# Reading an Antibody Interface, One Replacement at a Time

The target is a zinc-ribbon domain-containing protein from Eubacteriales.

Target sequence: MMKCDCEERIGLEINSYNLFINLKDFFEQQEQEGLFLDIKVDEPYYLWRNGNREVAYYATKWYKCKCCGCLWEFEYPDFPQKGFVKKYKDGIYNGTQVIDSKIK

Starting antibody, heavy then light variable domain, each chain numbered sequentially: VH: EVKLVESGGGLVKPGGSLKLSCTASGITDEIVAMSWVRQIPEKRLEWVASIKKDGSTYYPDSVKGRFTISRDNVRNILYLQMSSLRSEDTALYYCARGWRMSYWGQGTLVTVSS VL: DIVMTQAAFSNPVTLGTSASISCRSTKSLKNYGWYIKLYWYLQKPGQSPQLLIYQGSRRASGVPDRFSSSGSGTDFTLRISRVEAEDVGVYYCAQSENKLWTFGGGTKLEIK

Modelled complex:
């Protein structure tokens, strides 16, 4: 029976280069062990709309844990823009933040 | 259950070449990191090569330039091409699956002797 | 390279008591926040190595909770509570900093 430690870990903001490198190494190790699957990023974390213009921002990586099914969303920083890691416990993505300028 | 079986070991003269194979069965449809580790009888374990999912390879200085790790992802076979062999390369060679080396084969013996 | 050092033998232990196995590295292993790149393997007589501990303190699948690992920096300890006859073998520590693996020389666990 495969075990994971996803329940003991939480998402966080990536505000330093050292933290980014450590997190990148962690996720790559889980993938290289076969515990995490690197899956297609299908949904933007941020969607802005203004009439017929749309801007979508997609995370750098999604990982799915084979043991518990949770989804990890990983956006690499591009400093001064910070990155993040977010966990979706049930594996269902609901992280898209939609801003529509036509809605009052 | 994952099973790993090494083959291709044998007796070879110094300066010679040998290609080891490792076949995997059980749960093998994923491409993950794999490694070769050798053990001199009754002595320490020594890592000799790793290959990552993306094909990146890593070696210690002791074998760099002489050994090449590779794999056939269609047939699920891991290889170790060894050249310019020395007596110090005499060992039992294990393949291991996963970056943590969670699964090990039984090893194949390489003897380098004149 | 980071050298991992172990004593060749542990102090002999009585079945059902605790044993400790030490491992020292020549350089401090980096703390990645969630883990360190330290591993323990057991090689039972006549068998291939098997993973016991990864990421410094995480037990591999099927490893009983009487095995635990602690330590940081350069000094690491594997502790085995309630030692059983099946625990006999050679215990190796290993590290993987910079994707370069090194193993300790191994420590043989003896039952008196």
């Amino acid at each position: 029976m495969m075990k994971c430690d996803c329940e003991e870990r939480i998402g966080l903001e990536i505000n330093s280069y050292n933290l980014f490198i450590n997190l990148k190494d962690f996720f790559e190790q889980q993938e290289q062990e076969g515990l995490f699957l690197d899956i297609k990023v299908d949904e933007p974390y941020y969607l802005w709309r203004n009439g017929n213009r749309e801007v979508a921002y997609y995370a750098t990586k999604w990982y799915k844990c084979k043991c518990c099914g949770c989804l990890w969303e990983f956006e690499y920083p591009d400093f001064p823009q910070k990155g993040f890691v977010k966990k979706y416990k049930d594996g269902i993505y609901n992280g898209t933040q939609v801003i529509d300028s036509k809605i009052k | 259950e994952v099973k790993l079986v090494e083959s291709g070991g044998g007796l070879v003269k110094p300066g010679g070449s040998l290609k080891l194979s490792c076949t995997a069965s059980g749960i093998t449809d994923e491409i993950v990191a794999m490694s070769w580790v050798r053990q001199i009888p009754e002595k320490r374990l020594e890592w000799v090569a790793s290959i990552k999912k993306d094909g990146s390879t890593y070696y210690p200085d002791s074998v760099k330039g002489r050994f090449t790790i590779s794999r056939d992802n269609v047939r699920n076979i891991l290889y170790l091409q060894m050249s310019s062999l020395r007596s110090e390369d005499t060992a039992l060679y294990y393949c291991a699956r996963g970056w943590r080396m969670s699964y090990w084969g039984q090893g194949t013996l390489v003897t380098v002797s004149s | 390279d980071i050298v991992m050092t172990q004593a060749a033998f542990s102090n002999p232990v009585t079945l059902g008591t605790s044993a400790s196995i030490s491992c020292r590295s020549t350089k401090s292993l980096k703390n990645y926040g969630w883990y360190i790149k330290l591993y323990w393997y057991l090689q039972k007589p006549g068998q291939s190595p098997q993973l016991l501990i990864y990421q410094g303190s995480r037990r591999a699948s099927g490893v009983p909770d009487r095995f635990s690992s602690s330590g940081s920096g350069t000094d690491f300890t594997l502790r085995i509570s309630r030692v059983e006859a099946e625990d006999v073998g050679v215990y190796y520590c290993a590290q993987s900093e910079n994707k370069l693996w090194t193993f300790g020389g191994g420590t043989k666990l003896e039952i008196k």

Every structure and outcome below is computed, resting on how a model rates the interface; nothing here has been measured.

## Light tyrosine 32 to glutamate

The binder with light tyrosine 32 replaced by glutamate should bind the target less avidly than the running best, which at this point is the starting antibody. Tyr32 sits in the first light-chain loop, CDR-L1, and rests against the target's Asn22. The model cannot place Glu32 reliably, so its new contacts are unknown. Losing the aromatic ring may cost packing in this setting. The starting antibody remains the running best.

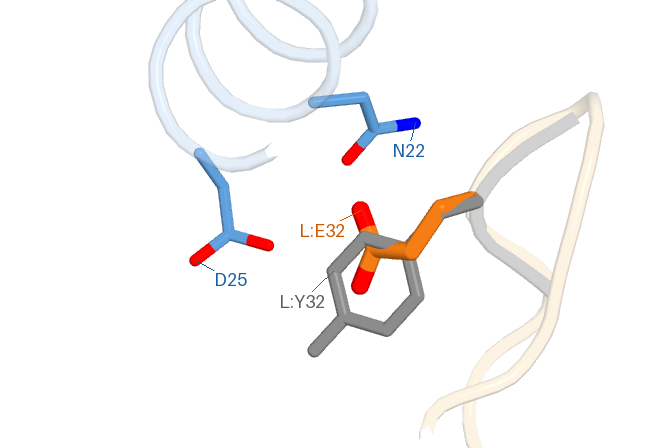
Light tyrosine 32 to glutamate, with the old side chain gray, the new one orange, and the target's Asn22 and Asp25 blue. Here and below, any dashes link polar atoms that lie close in one sampled model; the text goes by what most predictions agree on, which may be fewer bonds.

## Heavy tryptophan 99 to tyrosine, light tyrosine 32 to asparagine

The binder is changed by two replacements, heavy tryptophan 99 to tyrosine and light tyrosine 32 to asparagine. What is predicted to follow for binding is impairment. Trp99, in CDR-H3, packs against the target's Gln29 and Gln32, and its backbone hydrogen-bonds to Gln32 and Glu33. Light Tyr32 touches Asn22. The mutant's pose is too uncertain to show what replaces these contacts. Tyrosine's smaller aromatic surface may cover the glutamines less well, but the pair cannot be separated. The starting antibody is kept.

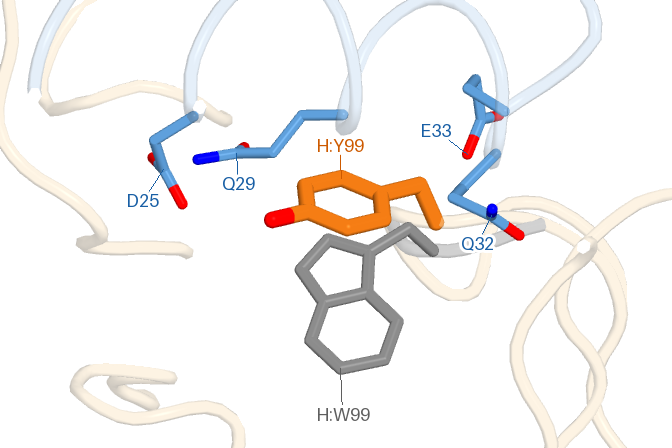
Heavy tryptophan 99 to tyrosine, near the target's Asp25, Gln29, Gln32 and Glu33.

## Heavy valine 32 to leucine, heavy tryptophan 99 to tyrosine, light lysine 30 to glutamate

Affinity annotation for heavy valine 32 to leucine, heavy tryptophan 99 to tyrosine and light lysine 30 to glutamate: a predicted decline from the running best. Val32, in CDR-H1, packs on the target's Gln32 and Glu33, beside the Gln32 contact of Trp99. Light Lys30, in CDR-L1, hydrogen-bonds to Asn18 and Asn22. No trustworthy placement exists for the three new side chains. The lysine replacement reverses a charge and the tryptophan one shrinks a ring; either could contribute, and nothing here isolates them. The starting antibody carries forward.

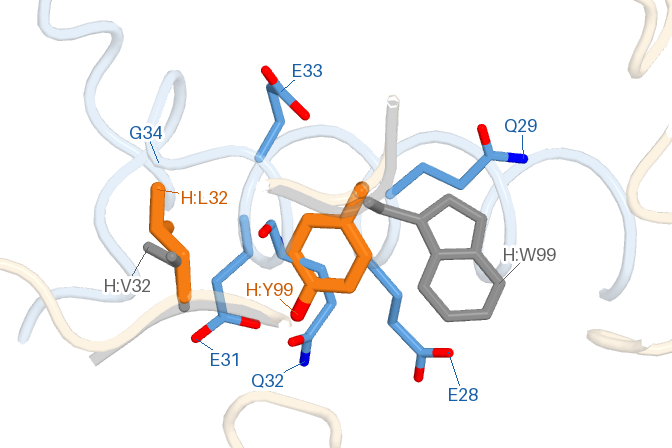
Heavy valine 32 to leucine and tryptophan 99 to tyrosine, with the target's Glu28, Gln29, Glu31, Gln32, Glu33 and Gly34.

## Heavy arginine 100 to lysine, light glutamine 55 to asparagine

Binding by the mutant with heavy arginine 100 to lysine and light glutamine 55 to asparagine is predicted to trail that of the running best. Arg100, in CDR-H3, hydrogen-bonds to the target's Gln30, packs on Glu33 and also reaches Glu33 through its backbone. Light Gln55, in CDR-L2, makes only marginal contact. The new contacts cannot be read with confidence. Lysine keeps arginine's positive charge, so loss of charge is not the explanation; the cause stays open. The starting antibody still leads.

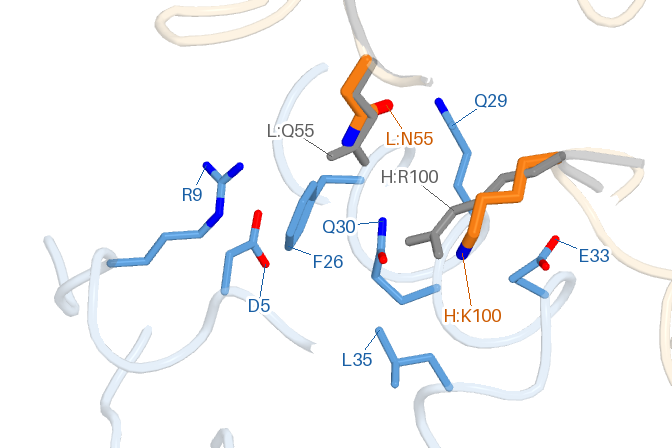
Heavy arginine 100 to lysine and light glutamine 55 to asparagine, near the target's Asp5, Arg9, Phe26, Gln29, Gln30, Glu33 and Leu35.

## Heavy valine 32 to isoleucine, heavy alanine 33 to tyrosine

The binder with heavy valine 32 to isoleucine and heavy alanine 33 to tyrosine should bind the target less avidly than the running best. Both residues lie in CDR-H1 against the target's Gln32, where Ala33 packs closely and pairs backbone to backbone. The model settles on no dependable pose for either new side chain. Tyrosine is far larger than alanine, so crowding is a plausible inference, though isoleucine arrives with it. The running best is unchanged.

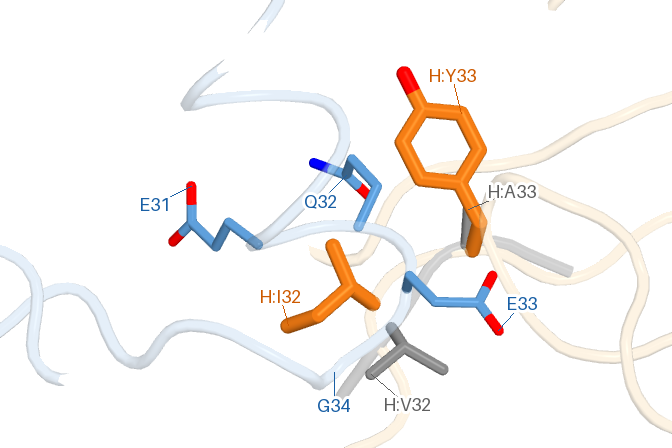
Heavy valine 32 to isoleucine and alanine 33 to tyrosine, beside the target's Glu31, Gln32, Glu33 and Gly34.

## Heavy glycine 98 to leucine, heavy arginine 100 to histidine

The binder is changed by heavy glycine 98 to leucine and heavy arginine 100 to histidine. What should follow for binding is impairment. Gly98, in CDR-H3, just grazes the target's Gln32 and Glu33, while nearby Arg100 holds Gln30 and Glu33. Neither replacement is placed with confidence. Leucine puts a bulky side chain where glycine has none, which may crowd the loop, but histidine could share the blame. The starting antibody stays in place.

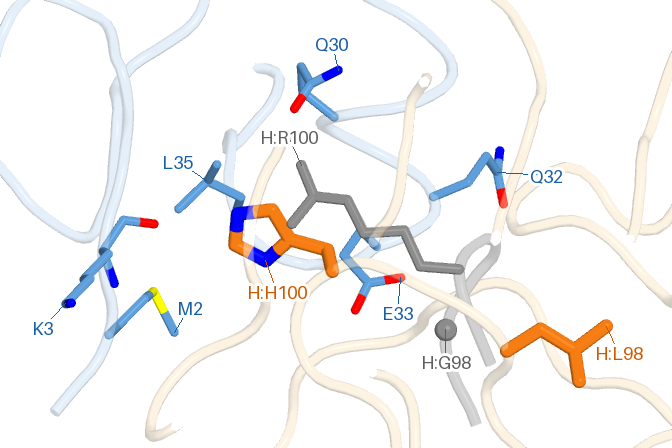
Heavy glycine 98 to leucine and arginine 100 to histidine, with the target's Met2, Lys3, Gln30, Gln32, Glu33 and Leu35.

## Heavy isoleucine 31 to lysine

Affinity annotation for heavy isoleucine 31 to lysine: a predicted improvement over the running best. Ile31, in CDR-H1, has no steady partner on the target. Lys31 comes only marginally close to the target's Glu31, and elsewhere light Lys30 loses its hydrogen bond to Asn18. These contacts scarcely account for the gain; a positive charge near an acidic residue may help. This mutant becomes the running best.

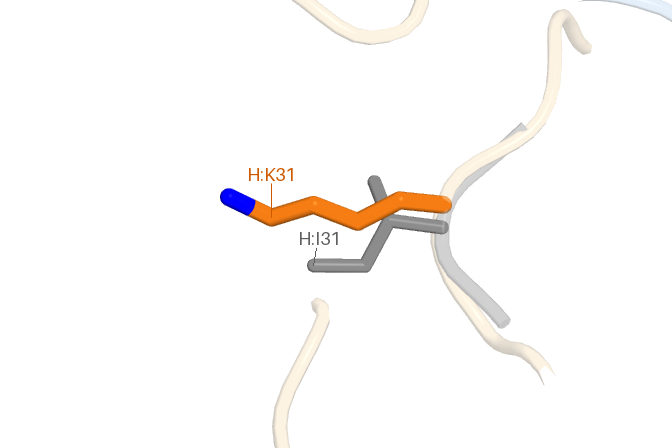
Heavy isoleucine 31 to lysine, with no target residue close enough to be drawn.

## Heavy glycine 98 to leucine

Binding by the mutant with heavy glycine 98 to leucine, now made alone, is predicted to trail that of the running best by a wide margin. Glycine's light contact with the target's Gln32 and Glu33 gives way to a leucine the model cannot position reliably. With no second replacement involved, the added bulk itself is a likely cause. The Lys31 mutant remains the running best.

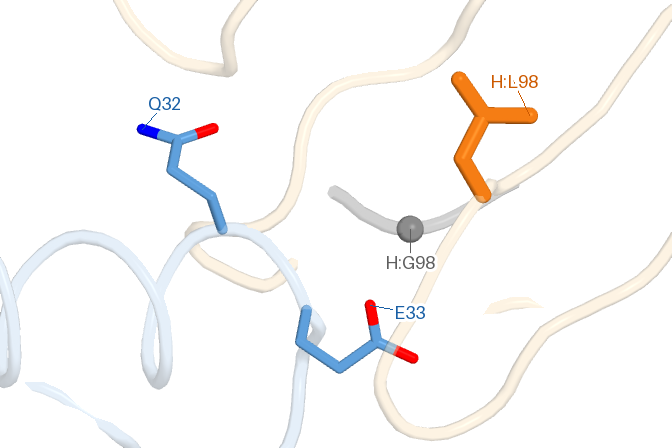
Heavy glycine 98 to leucine, beside the target's Gln32 and Glu33.

## Heavy aspartate 29 to asparagine, heavy serine 102 to valine, light tyrosine 32 to asparagine

The binder with heavy aspartate 29 to asparagine, heavy serine 102 to valine and light tyrosine 32 to asparagine should bind the target more avidly than the running best. Some contacts vanish: Asp29, in CDR-H1, gives up a salt bridge with the target's Lys66, and Ser102, in CDR-H3, a hydrogen bond to Glu33, which Val102 only skims. Light Asn32, however, packs on both Leu19 and Asn22. Light Trp34 also gains packing on Phe27, and light Tyr35 on Asn22. The fuller light-chain contact may outweigh the losses, but the three replacements share the credit. All three carry forward.

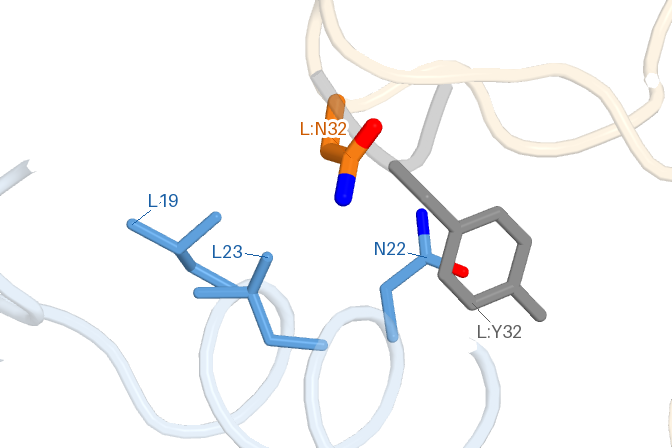
Light tyrosine 32 to asparagine, near the target's Leu19, Asn22 and Leu23.

## Light asparagine 31 to tyrosine

The binder is changed by light asparagine 31 to tyrosine. What is predicted to follow for binding is severe impairment. Asn31, in CDR-L1, lightly brushes the target's Asn22; no reliable contact can be assigned to Tyr31. The much larger side chain may disturb a loop that carries important neighbors. The running best keeps Asn31.

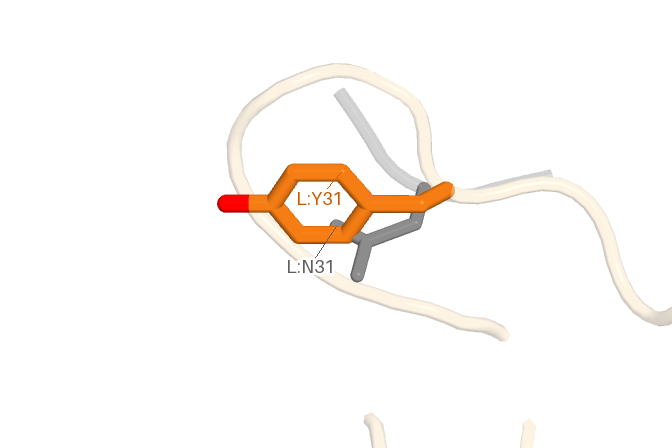
Light asparagine 31 to tyrosine, with no target residue close enough to be drawn.

## Heavy lysine 31 to tyrosine, heavy alanine 33 to isoleucine, light serine 96 to leucine

Affinity annotation for heavy lysine 31 to tyrosine, heavy alanine 33 to isoleucine and light serine 96 to leucine: a large predicted decline from the running best. Lys31 lies near the target's Glu31 and Gly34, Ala33 pairs with Gln32 through the backbone, and Ser96, in CDR-L3, lightly touches Gln29. The replacements have no dependable pose. Added bulk at position 33 is again a suspect, alongside the loss of lysine's charge, but the trio hides the cause. None is kept.

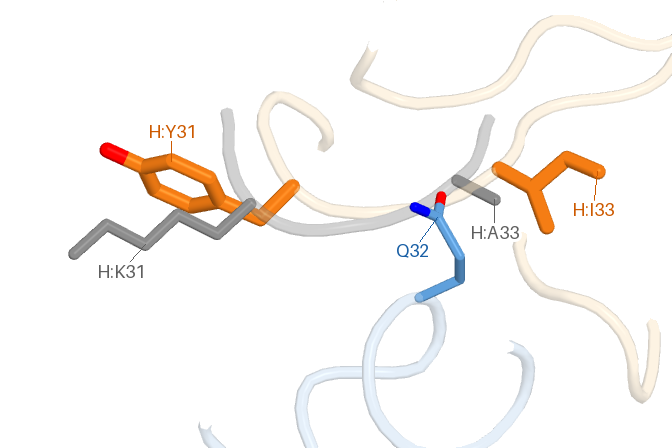
Heavy lysine 31 to tyrosine and alanine 33 to isoleucine, with the target's Gln32.

## Heavy arginine 100 to histidine

Binding by the mutant with heavy arginine 100 to histidine, this time alone, is predicted to resemble that of the running best. His100 keeps the hydrogen bond to the target's Gln30, the backbone bond to Glu33 and packing on Glu33, and adds packing on Gln29. Light Gln55 loses a hydrogen bond to Arg9. Much the same contacts plausibly give much the same result. Arg100 stays in the running best.

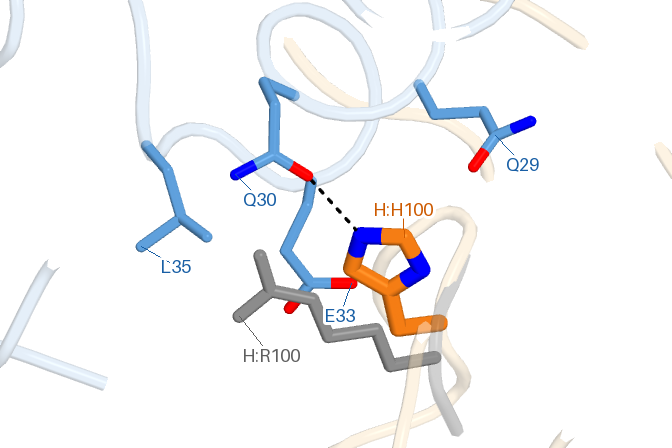
Heavy arginine 100 to histidine, with the target's Gln29, Gln30, Glu33 and Leu35.

## Heavy arginine 100 to phenylalanine

The binder with heavy arginine 100 to phenylalanine should bind the target more avidly than the running best. Phe100 gives up arginine's hydrogen bond to the target's Gln30 but packs on Met2, Gln29 and Glu33, and its backbone still bonds to Glu33. Heavy Val102 and light Tyr54 now meet Met2 as well. A hydrophobic ring probably suits Met2 better than a charged side chain does. Phe100 joins the running best.

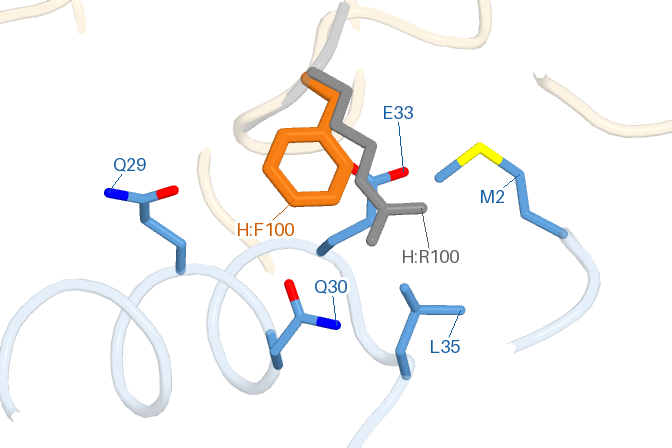
Heavy arginine 100 to phenylalanine, among the target's Met2, Gln29, Gln30, Glu33 and Leu35.

## Heavy glycine 98 to arginine

The binder is changed by heavy glycine 98 to arginine. What should follow for binding is severe impairment. Once more, glycine's faint contact with the target's Gln32 and Glu33 is replaced by a side chain with no trustworthy position. Arginine's charge might have suited Glu33, so size is the likelier problem, as with leucine. Gly98 is retained.

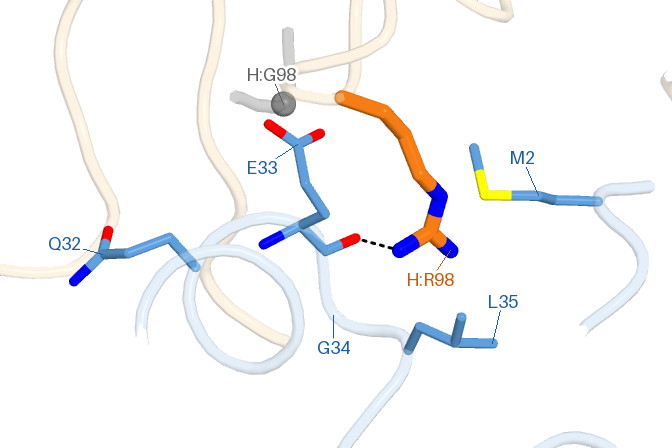
Heavy glycine 98 to arginine, near the target's Met2, Gln32, Glu33, Gly34 and Leu35.

## Light asparagine 32 to glutamate, light tyrosine 54 to leucine

Affinity annotation for light asparagine 32 to glutamate and light tyrosine 54 to leucine: a predicted improvement over the running best. Glu32 packs on the target's Asn18, and its backbone hydrogen-bonds to Asn22. Leu54, a framework residue, keeps tyrosine's packing on Met2 but loses a hydrogen bond to the backbone of Lys3. Leucine's hydrophobic character plausibly suits Met2. Glutamate at position 32 fares worse in the starting antibody, so its value may depend on context or on Leu54. Both replacements are carried forward.

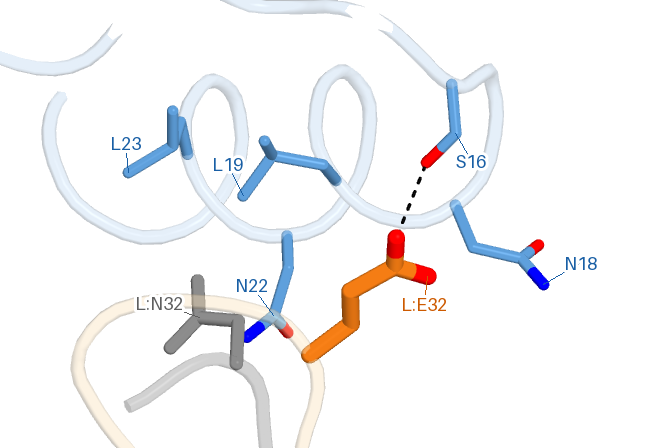
Light asparagine 32 to glutamate, with the target's Ser16, Asn18, Leu19, Asn22 and Leu23.

## The best design

The last mutant is the overall best, predicted to bind far better than the starting antibody. It combines heavy Asn29, Lys31, Phe100 and Val102 with light Glu32 and Leu54.

Final antibody, heavy then light: VH: EVKLVESGGGLVKPGGSLKLSCTASGITNEKVAMSWVRQIPEKRLEWVASIKKDGSTYYPDSVKGRFTISRDNVRNILYLQMSSLRSEDTALYYCARGWFMVYWGQGTLVTVSS VL: DIVMTQAAFSNPVTLGTSASISCRSTKSLKNEGWYIKLYWYLQKPGQSPQLLILQGSRRASGVPDRFSSSGSGTDFTLRISRVEAEDVGVYYCAQSENKLWTFGGGTKLEIK

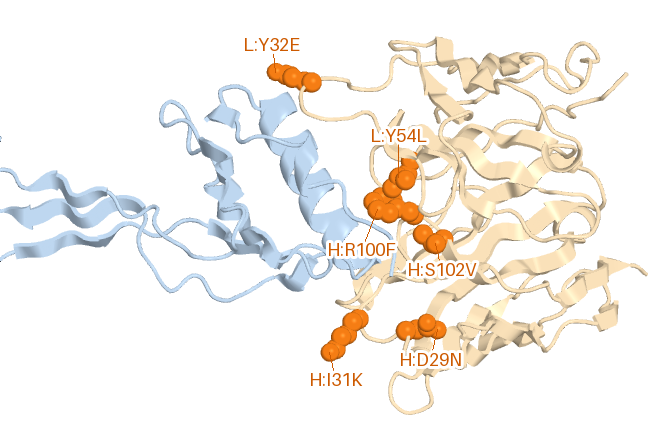
The whole final complex, target pale blue and binder pale orange, with the side chains that differ from the start as orange spheres.

## What this target wants from a binder

The predictions favor a compact heavy-chain surface against the target's Gln29 to Glu33. Heavy position 98 should stay glycine: leucine and arginine each fail badly alone. Position 33 appears to want something small, and Trp99 looks worth keeping, though both were changed only in company. At position 100, phenylalanine, which reaches Met2, is favored over arginine, while histidine merely matches arginine. Lysine at 31 helps, for reasons the contacts leave faint.

On the light chain, Trp34 packs among the target's Leu12, Leu23, Phe26, Phe27, Trp72 and Val85, so a large aromatic side chain seems apt there. Lys37 and Arg58 form salt bridges with Asp25 and Asp5, which calls for positive charge. These three positions were never varied, so their importance is inferred from contacts alone. Position 31 should avoid tyrosine. Position 32 depends on its surroundings, and leucine at 54 is promising but untested by itself.